# Mutating a helical minibinder against a DUF4303 protein

A surface that mixes charged, polar and greasy groups is an awkward thing to bind. Covering a polar group costs it its water, so a binder must supply a replacement partner while still fitting against the hydrocarbon next door. The chosen site on this bacterial DUF4303 domain-containing protein poses that problem, with arginines, glutamines, aspartates and leucines spread over helices and loops.

Target sequence: MSDFPSVDFFRVLQRRMNDNSDKFRALGFTDSRAVFAVRADDELEDDRYFGAVFEVYDCTEICELEASEVEAYDPDWILEADCADWREMIANIRAEGAADSDHTLNRLSLLGHPFRIHGVDQTRVDVFHRQQLSYQEFFDQAAEG

Starting binder, 70 residues: MIKESEEKAEKNQELQSALYYFLNAIYIFDREKDKDELIEEFKAVYEQVVETGNERLIMDAQHIYDALTQ

The two are predicted to dock like this:
């Protein structure tokens, strides 16, 4: 698996999701545009932004965006954290085979926790939560499995 | 059979949205709602979540309940 953060890391998750459509079908439809925002910290020199499109049971697009391109990309929701916090989440998935109870997306995005889920329109942000089982499984594909 | 699986998945997504409603209510604090009433409303959703048997959804509900009751 490519080192996080990179576009190649997300393209591996995309391929694994698309190769596992029966698993994702059981989790329900997805239909959203997302940005994964990795903030610079001691481990990462510059902010990185990755766009994704989810349609039905597939991830149909993965790309890397400059900060100036994020607004025009028009994401439904942005999932944002410091690089170290992203890496901790991914390391847990790889070690456990899936996110444990302290490292799920829902857990990590609670008030006072390291991840933030946000966007320009609350109805669009709510899609993240409605379809959370699918987005959690998408990141669980980081496990080598 | 496939239709039944899709209906179950759709129900699980509806429950996930309901869980988020309660999480968001705690987070922003709705001055027009009593916290005790919010907890009682959540328990009805929680019972439906447990009936699904979905481990991920049950874990999410547990986390939200913990946040509601501190």
């Amino acid at each position: 698996m490519s080192d996080f953060p990179s576009v190649d890391f997300f393209r591996v998750l995309q391929r694994r999701m698309n190769d596992n459509s029966d698993k994702f079908r059981a989790l329900g439809f997805t239909d959203s545009r997302a940005v994964f925002a990795v903030r610079a910290d001691d481990e990462l020199e510059d902010d990185r932004y990755f766009g994704a499109v989810f349609e039905v049971y597939d991830c149909t697009e993965i790309c890397e965006l400059e900060a100036s391109e994020v607004e025009a990309y028009d994401p439904d929701w942005i999932l944002e954290a410091d690089c170290a916090d992203w890496r901790e989440m991914i390391a847990n998935i790889r070690a456990e085979g899936a996110a444990d109870s302290d490292h799920t997306l829902n857990r990590l995005s609670l008030l006072g926790h390291p991840f933030r889920i946000h966007g320009v329109d609350q109805t669009r942000v709510d899609v993240f939560h409605r379809q959370q089982l699918s987005y959690q499984e998408f990141f669980d594909q980081a496990a080598e499995g | 059979m496939i239709k039944e699986s899709e209906e179950k998945a759709e129900k699980n997504q509806e429950l996930q949205s309901a869980l988020y409603y309660f999480l968001n209510a705690i987070y922003i604090f709705d001055r027009e709602k009593d916290k005790d009433e919010l907890i009682e409303e959540f328990k009805a959703v929680y019972e439906q979540v447990v009936e699904t048997g979905n481990e991920r959804l049950i874990m999410d509900a547990q986390h939200i309940y913990d946040a509601l009751t501190q």

All structures and outcomes here are computed, and none has been confirmed by experiment.

The binder meets the target with its first and third helices. Helix 1 runs from target Arg25 past Arg130 to Leu110 and Leu111. Helix 3 lies against the target's Ala99–Arg107 stretch and reaches Asp140. Each variant is built on, and compared with, the current lead, which is initially the starting binder.

## Ile2→Lys and Ser17→Thr

Seemingly, the variant with Ile2→Lys and Ser17→Thr has a far lower predicted affinity than the current lead. Both positions are in helix 1, where Ile2 only grazes target Arg25 and Ser17 grazes target Arg130. The variant has no reliable bound model. Lysine might repel the arginine, and β-branched threonine might strain the helix, but such faint contacts explain little and neither mutation can be singled out.

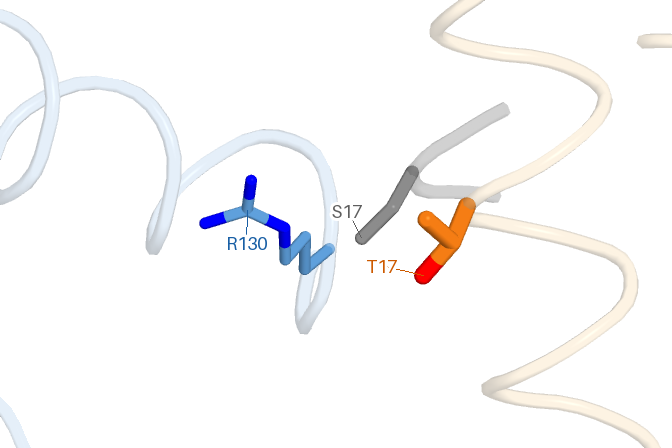
Ser17→Thr near target Arg130, with the old side chain gray, the new one orange and the target's residues blue. Throughout, dashed lines are the polar contacts of just the one model drawn; the text counts only contacts that most of the models share.

## Arg56→Asp

The takeaway for Arg56→Asp is that predicted binding deteriorates. From helix 3, Arg56 forms a salt bridge with target Asp140, hydrogen-bonds to the Ala99 backbone and rests against Thr104, Leu133 and Gln136. With aspartate, the binder cannot be placed with confidence. A short acid probably lacks the reach for these partners and brings the wrong charge toward Asp140.

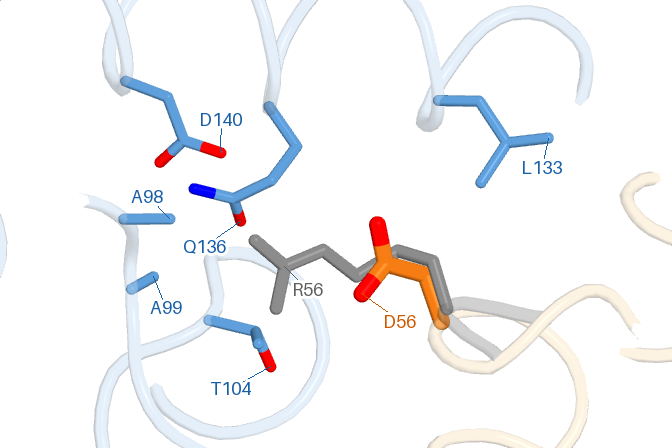
Arg56→Asp, laid onto the earlier design's pose, with target Ala99, Thr104, Leu133 and Asp140.

## Arg56→Phe

Logged Arg56→Phe, with predicted affinity worsened. The bound arrangement is again uncertain. Phenylalanine offers hydrocarbon that could suit target Leu133, but it can neither donate a hydrogen bond to Ala99 nor pair with Asp140. Bulk alone appears insufficient here.

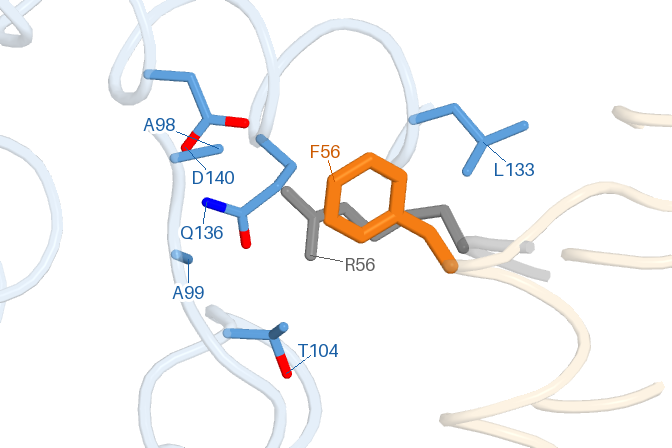
Arg56→Phe, superposed on the earlier design's pose, with target Ala99, Leu133, Gln136 and Asp140.

## Gln13→Thr

Assuming the binder acquires Gln13→Thr, the complex is expected to be far less stable. Gln13, in helix 1, lies against target Gly28 and Arg130 and hydrogen-bonds to the Phe29 backbone. No dependable complex emerges with threonine. Although it is polar, it is probably too short to reach the loop backbone as glutamine's amide does.

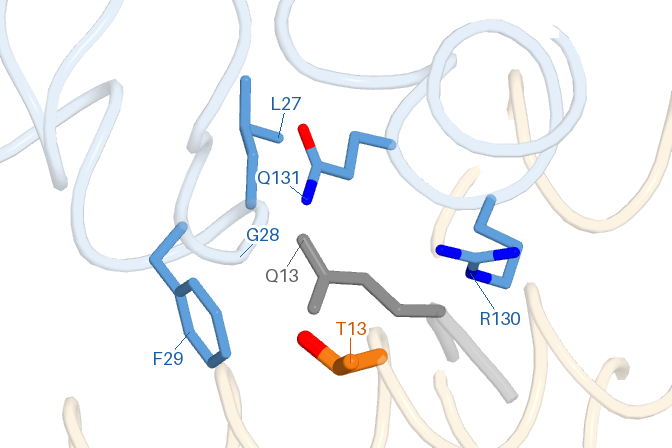
Gln13→Thr beside target Gly28, Phe29 and Arg130.

## Arg56→His

Compared with the current lead, the Arg56→His variant appears to have a far lower computed affinity. Its position on the target is unresolved. Histidine can donate a hydrogen bond, but it is shorter than arginine and mostly neutral. All three replacements give up a long, positive side chain able to link target Ala99 and Asp140, which is the likely common cause. Why histidine fares worst is unclear.

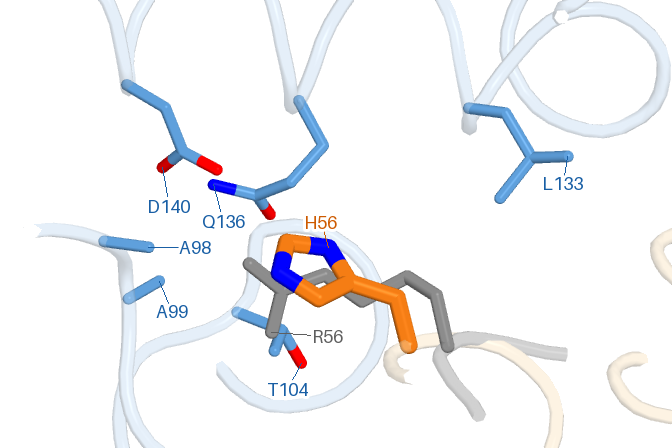
Arg56→His among target Ala99, Thr104, Leu133 and Asp140.

## Ser5→Val

Here's the takeaway for Ser5→Val: predicted binding improves. Near the start of helix 1, Ser5 merely brushes target Ala26, whereas valine sits firmly against it. Binder Glu6 also gains packing against target Arg25, and binder Ala9 against Ala26. A small hydrophobic group plausibly suits the alanine's methyl better than a hydroxyl does and helps seat this end of the helix. The variant becomes the current lead.

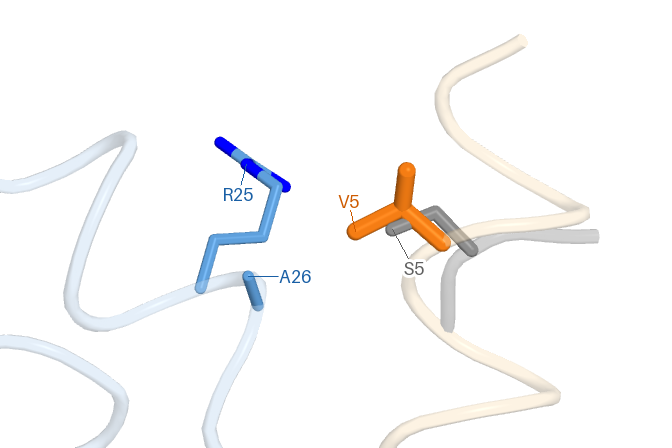
Ser5→Val next to target Arg25 and Ala26.

## Gln13→Glu and Tyr27→Trp

Logged Gln13→Glu with Tyr27→Trp, and modelled affinity is much worse. The current lead uses Gln13 at the target's Phe29 backbone and Tyr27, farther along helix 1, against target Leu111. The variant yields no trustworthy pose. Glutamate keeps glutamine's length but loses its hydrogen-bond donor, while tryptophan may crowd the leucine. Either could be responsible.

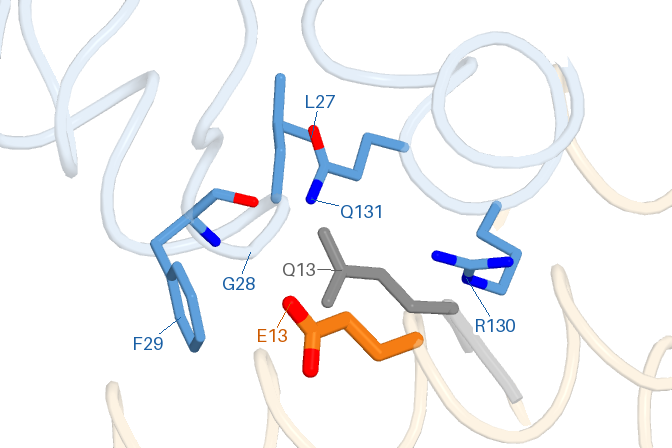
Gln13→Glu with target Gly28, Phe29 and Arg130.

## Glu6→Gln and Asp60→Lys

If the binder takes on Glu6→Gln and Asp60→Lys, the predicted complex is much less stable. Glu6 forms a salt bridge with target Arg25, and Asp60, in helix 3, packs and hydrogen-bonds with target Asn106. The variant's binding mode cannot be established. Removing two acids and adding a base may be poorly suited to an arginine-rich site, though the two effects cannot be separated.

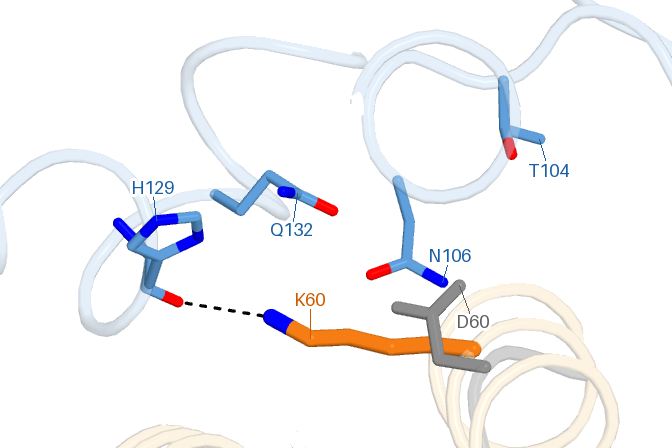
Asp60→Lys near target Thr104, Asn106, His129 and Gln132.

## Leu23→Ile and Asp66→Glu

The variant with Leu23→Ile and Asp66→Glu seems to have a higher predicted affinity than the current lead. In helix 1, isoleucine keeps the contact that leucine makes with target Leu110. Late in helix 3, Asp66 has no lasting partner, but Glu66 forms a salt bridge with target Arg107. Binder Ala9 loses its contact with target Ala26. Glutamate's extra reach is an attractive explanation, although neither mutation is tested alone. Both pass into the current lead.

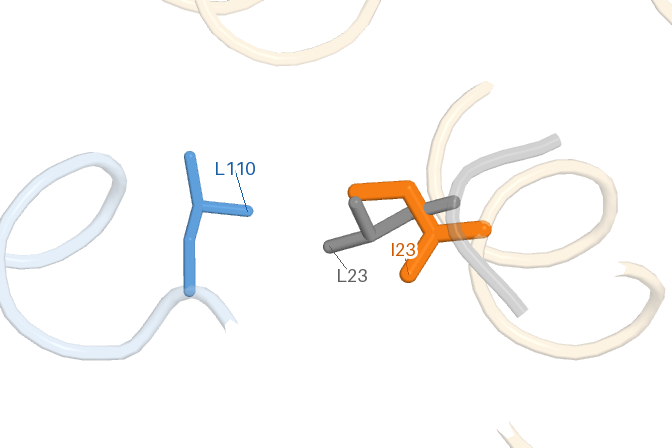
Leu23→Ile beside target Leu110.

## Asp60→Asn and His63→Asp

For Asp60→Asn with His63→Asp, the takeaway is that computed binding holds about steady. Asn60 keeps the packing and the binder-backbone hydrogen bond that Asp60 makes with target Asn106. One turn along helix 3, His63 touches target Ser101 and Arg107 and hydrogen-bonds to the Ser101 backbone. Asp63 gives up Ser101 but adds a salt bridge to Arg107.

Binder Gln16 also shifts from target Arg130 to Asn106 and Gln132, and binder Arg56 leaves target Thr104. Gains and losses appear to cancel, and the current lead stays.

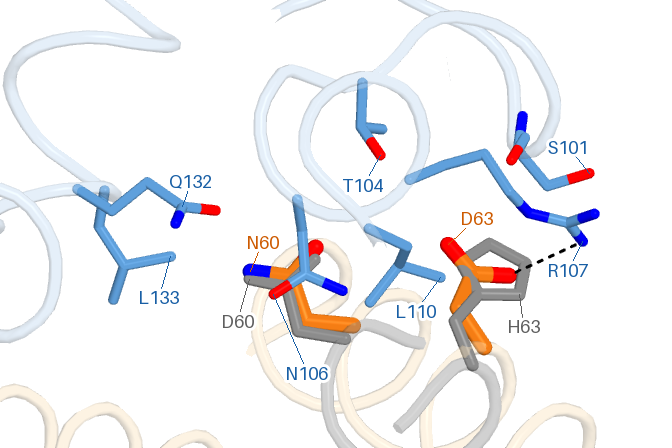
Asp60→Asn and His63→Asp with target Ser101, Asn106 and Arg107.

## Ala9→Gly

Logged Ala9→Gly, with predicted affinity sharply worsened. Ala9 nestles against target Leu27, while glycine only skims the target from Arg25 to Gly28. Binder Gln13 and Gln16 both lose target Arg130, and binder Arg56 loses target Thr104. New contacts from binder Val5, Gln16 and Tyr20 to target Arg25, Gln132 and Asp126, respectively, do not compensate. Losing the methyl probably removes a snug fit and loosens helix 1.

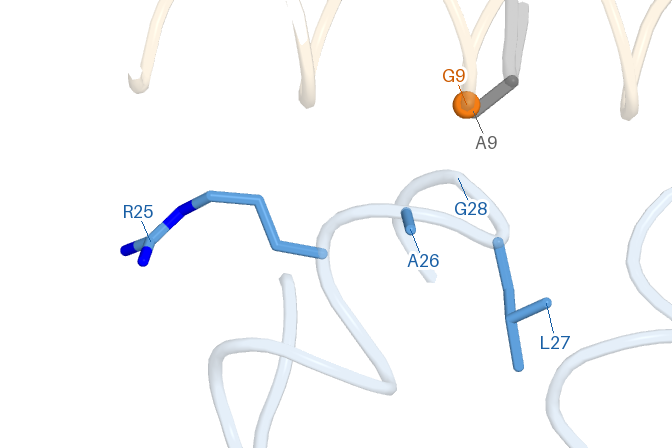
Ala9→Gly facing target Arg25, Ala26, Leu27 and Gly28.

## Asp60→Glu

Assuming the binder acquires Asp60→Glu, the modelled complex is less stable. Glutamate still packs and hydrogen-bonds with target Asn106, but the bond no longer comes from the binder's backbone. The salt bridge between binder Glu66 and target Arg107 also disappears. Since the charge is unchanged, the extra length may be nudging helix 3 out of place.

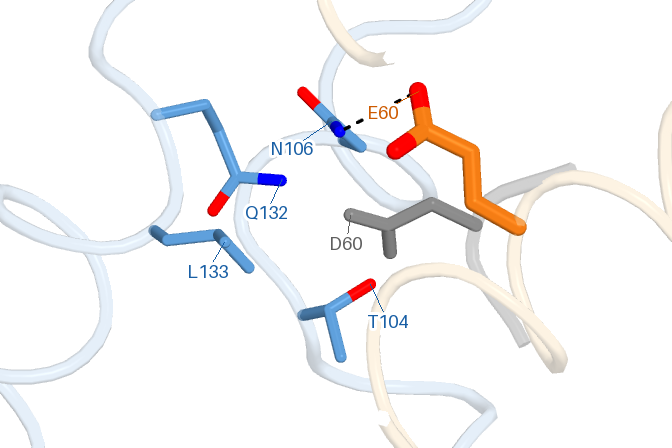
Asp60→Glu near target Thr104, Asn106, Gln132 and Leu133.

## Ile2→Val and Glu6→Arg

Seemingly, the variant with Ile2→Val and Glu6→Arg falls far below the current lead in predicted affinity. Ile2 lightly touches target Arg25, and Glu6 both packs and pairs with it. Neither Val2 nor Arg6 keeps a consistent target contact. Replacing an attraction with like charges is the likelier cause, but valine's share is unknown.

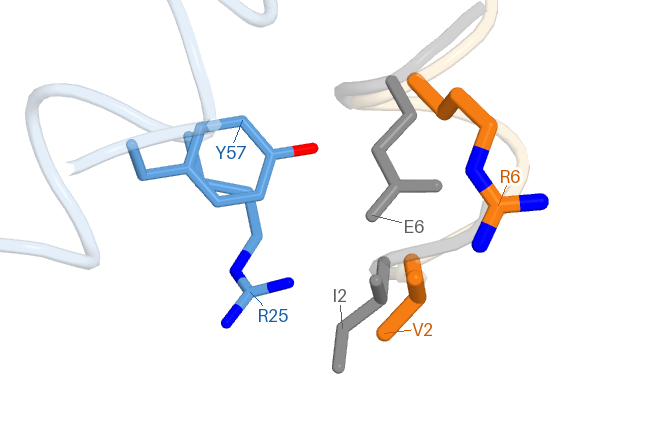
Ile2→Val and Glu6→Arg with target Arg25 and Tyr57.

## His63→Asp

The takeaway for His63→Asp alone is that predicted binding deteriorates. Aspartate forms a salt bridge with target Arg107 but loses histidine's packing on Ser101 and Arg107 and its hydrogen bond to the Ser101 backbone. One charge pair apparently cannot repay those losses. The same mutation is roughly neutral alongside Asp60→Asn, which suggests that Asn60 compensates, perhaps by avoiding two acids a turn apart.

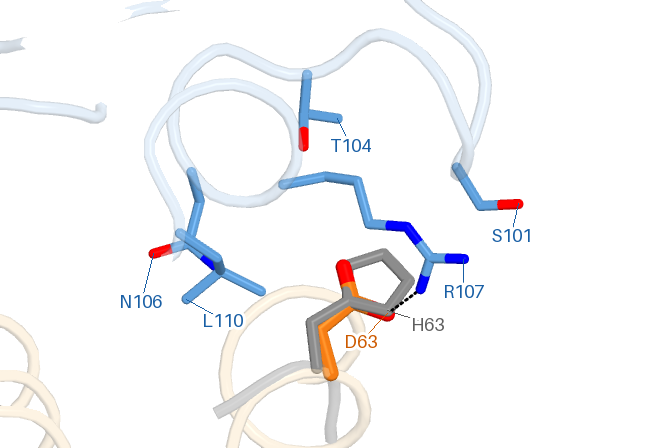
His63→Asp with target Ser101, Thr104, Asn106 and Arg107.

## Tyr20→Asn and His63→Gln

Logged Tyr20→Asn with His63→Gln, and computed affinity is roughly maintained. In helix 1, Asn20 still rests on target His129 but trades tyrosine's hydrogen bond to Gln122 for one to Asp126. Gln63 loses packing on target Ser101 yet keeps it on Arg107, and hydrogen-bonds to both their backbones as well as to Thr104 and Asn106. Extra hydrogen bonds may merely replace those made with water, or one mutation may offset the other. The current lead is unchanged.

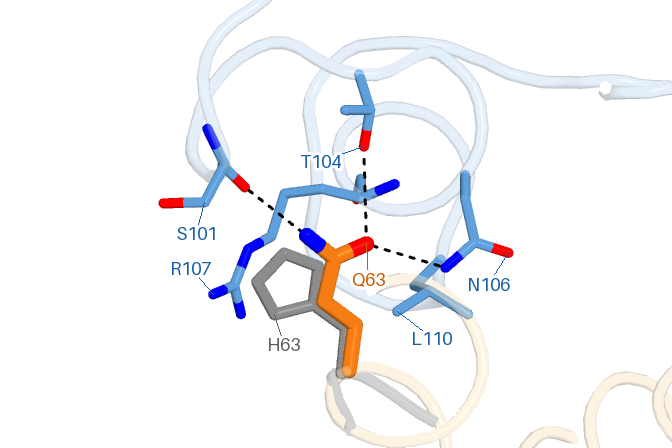
His63→Gln among target Ser101, Thr104, Asn106 and Arg107.

## Glu6→His

Should the binder acquire Glu6→His, the complex is predicted to be far less stable. Histidine cannot reproduce glutamate's salt bridge to target Arg25, and no convincing bound structure results. This single mutation agrees with the paired variants carrying glutamine or arginine here, so the negative charge is probably what matters.

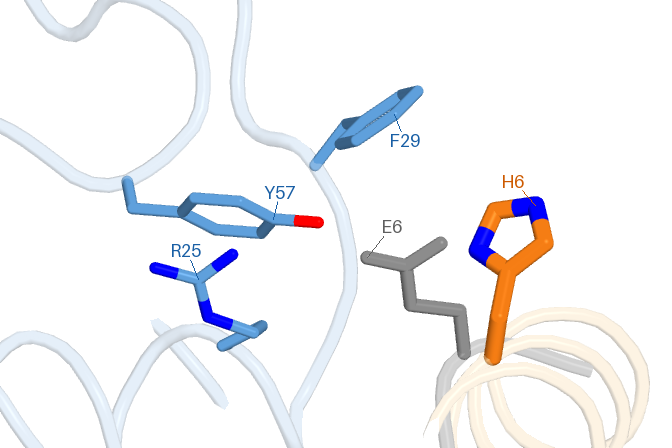
Glu6→His with target Arg25, Phe29 and Tyr57.

## Ala9→Ile and Gln13→Asp

The variant with Ala9→Ile and Gln13→Asp appears to have a much lower predicted affinity than the current lead. Its placement on the target is unreliable. Isoleucine may be too large for alanine's place against target Leu27, and aspartate lacks both the reach and the donor that Gln13 can offer the target's Phe29 backbone. The loss cannot be assigned to either alone.

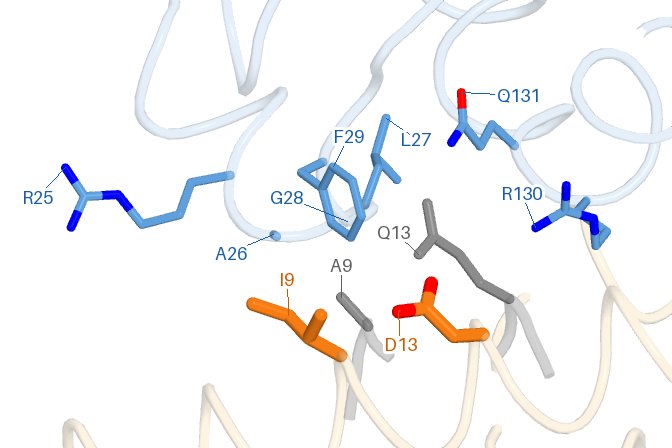
Ala9→Ile and Gln13→Asp along target Leu27, Gly28, Phe29 and Arg130.

## Gln16→Ile

Here's the takeaway for Gln16→Ile: modelled binding improves. In the current lead, Gln16 lies against target Arg130 without a hydrogen bond. Isoleucine packs against both Arg130 and Gln132. Farther along helix 1, Tyr20 gains contact with target Leu110, Asn24 hydrogen-bonds to target Asp126, and Ile28 meets target Gln122. Long polar side chains have hydrocarbon stems, and isoleucine probably covers these without burying an unpaired amide. The variant becomes the current lead.

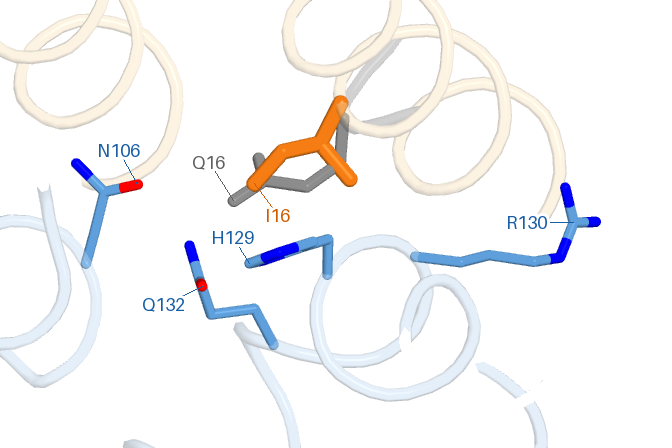
Gln16→Ile with target Asn106, His129, Arg130 and Gln132.

## What the target wants from a binder

The best design carries Ser5→Val, Gln16→Ile, Leu23→Ile and Asp66→Glu. It is predicted to bind far better than the starting binder, and its interface is modelled with confidence.

Final sequence: MIKEVEEKAEKNQELISALYYFINAIYIFDREKDKDELIEEFKAVYEQVVETGNERLIMDAQHIYEALTQ

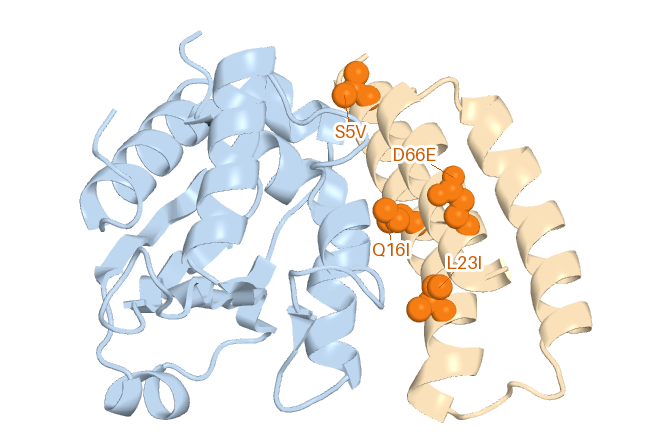
The whole final complex, with the target pale blue, the binder pale orange and side chains that differ from the start as orange spheres.

The predictions favor keeping three polar anchors: an acid at binder position 6 for target Arg25, glutamine at 13 for the target's Phe29 backbone, and arginine at 56 for target Ala99 and Asp140. Between them, helix 1 does best with compact hydrophobic side chains: valine at 5 against target Ala26, alanine at 9 against Leu27, and isoleucine at 16 against Arg130 and Gln132. Binder Tyr20 and Tyr27 cover target Leu110 and Leu111, although position 20 accepts asparagine in a paired variant.

On helix 3, the predictions favor a short polar residue at 60 beside target Asn106, and a residue at 63 that reaches both Ser101 and Arg107, such as histidine or possibly glutamine. Glutamate at 66 adds a salt bridge to target Arg107, but its benefit is seen only together with Ile23, which has no clear target contact in the final model.

The changes to avoid, by these predictions, are removing the charges at 6 or 56, shortening Gln13, putting glycine at 9, lengthening Asp60, and giving up the Ser101 contacts at 63 for a salt bridge alone.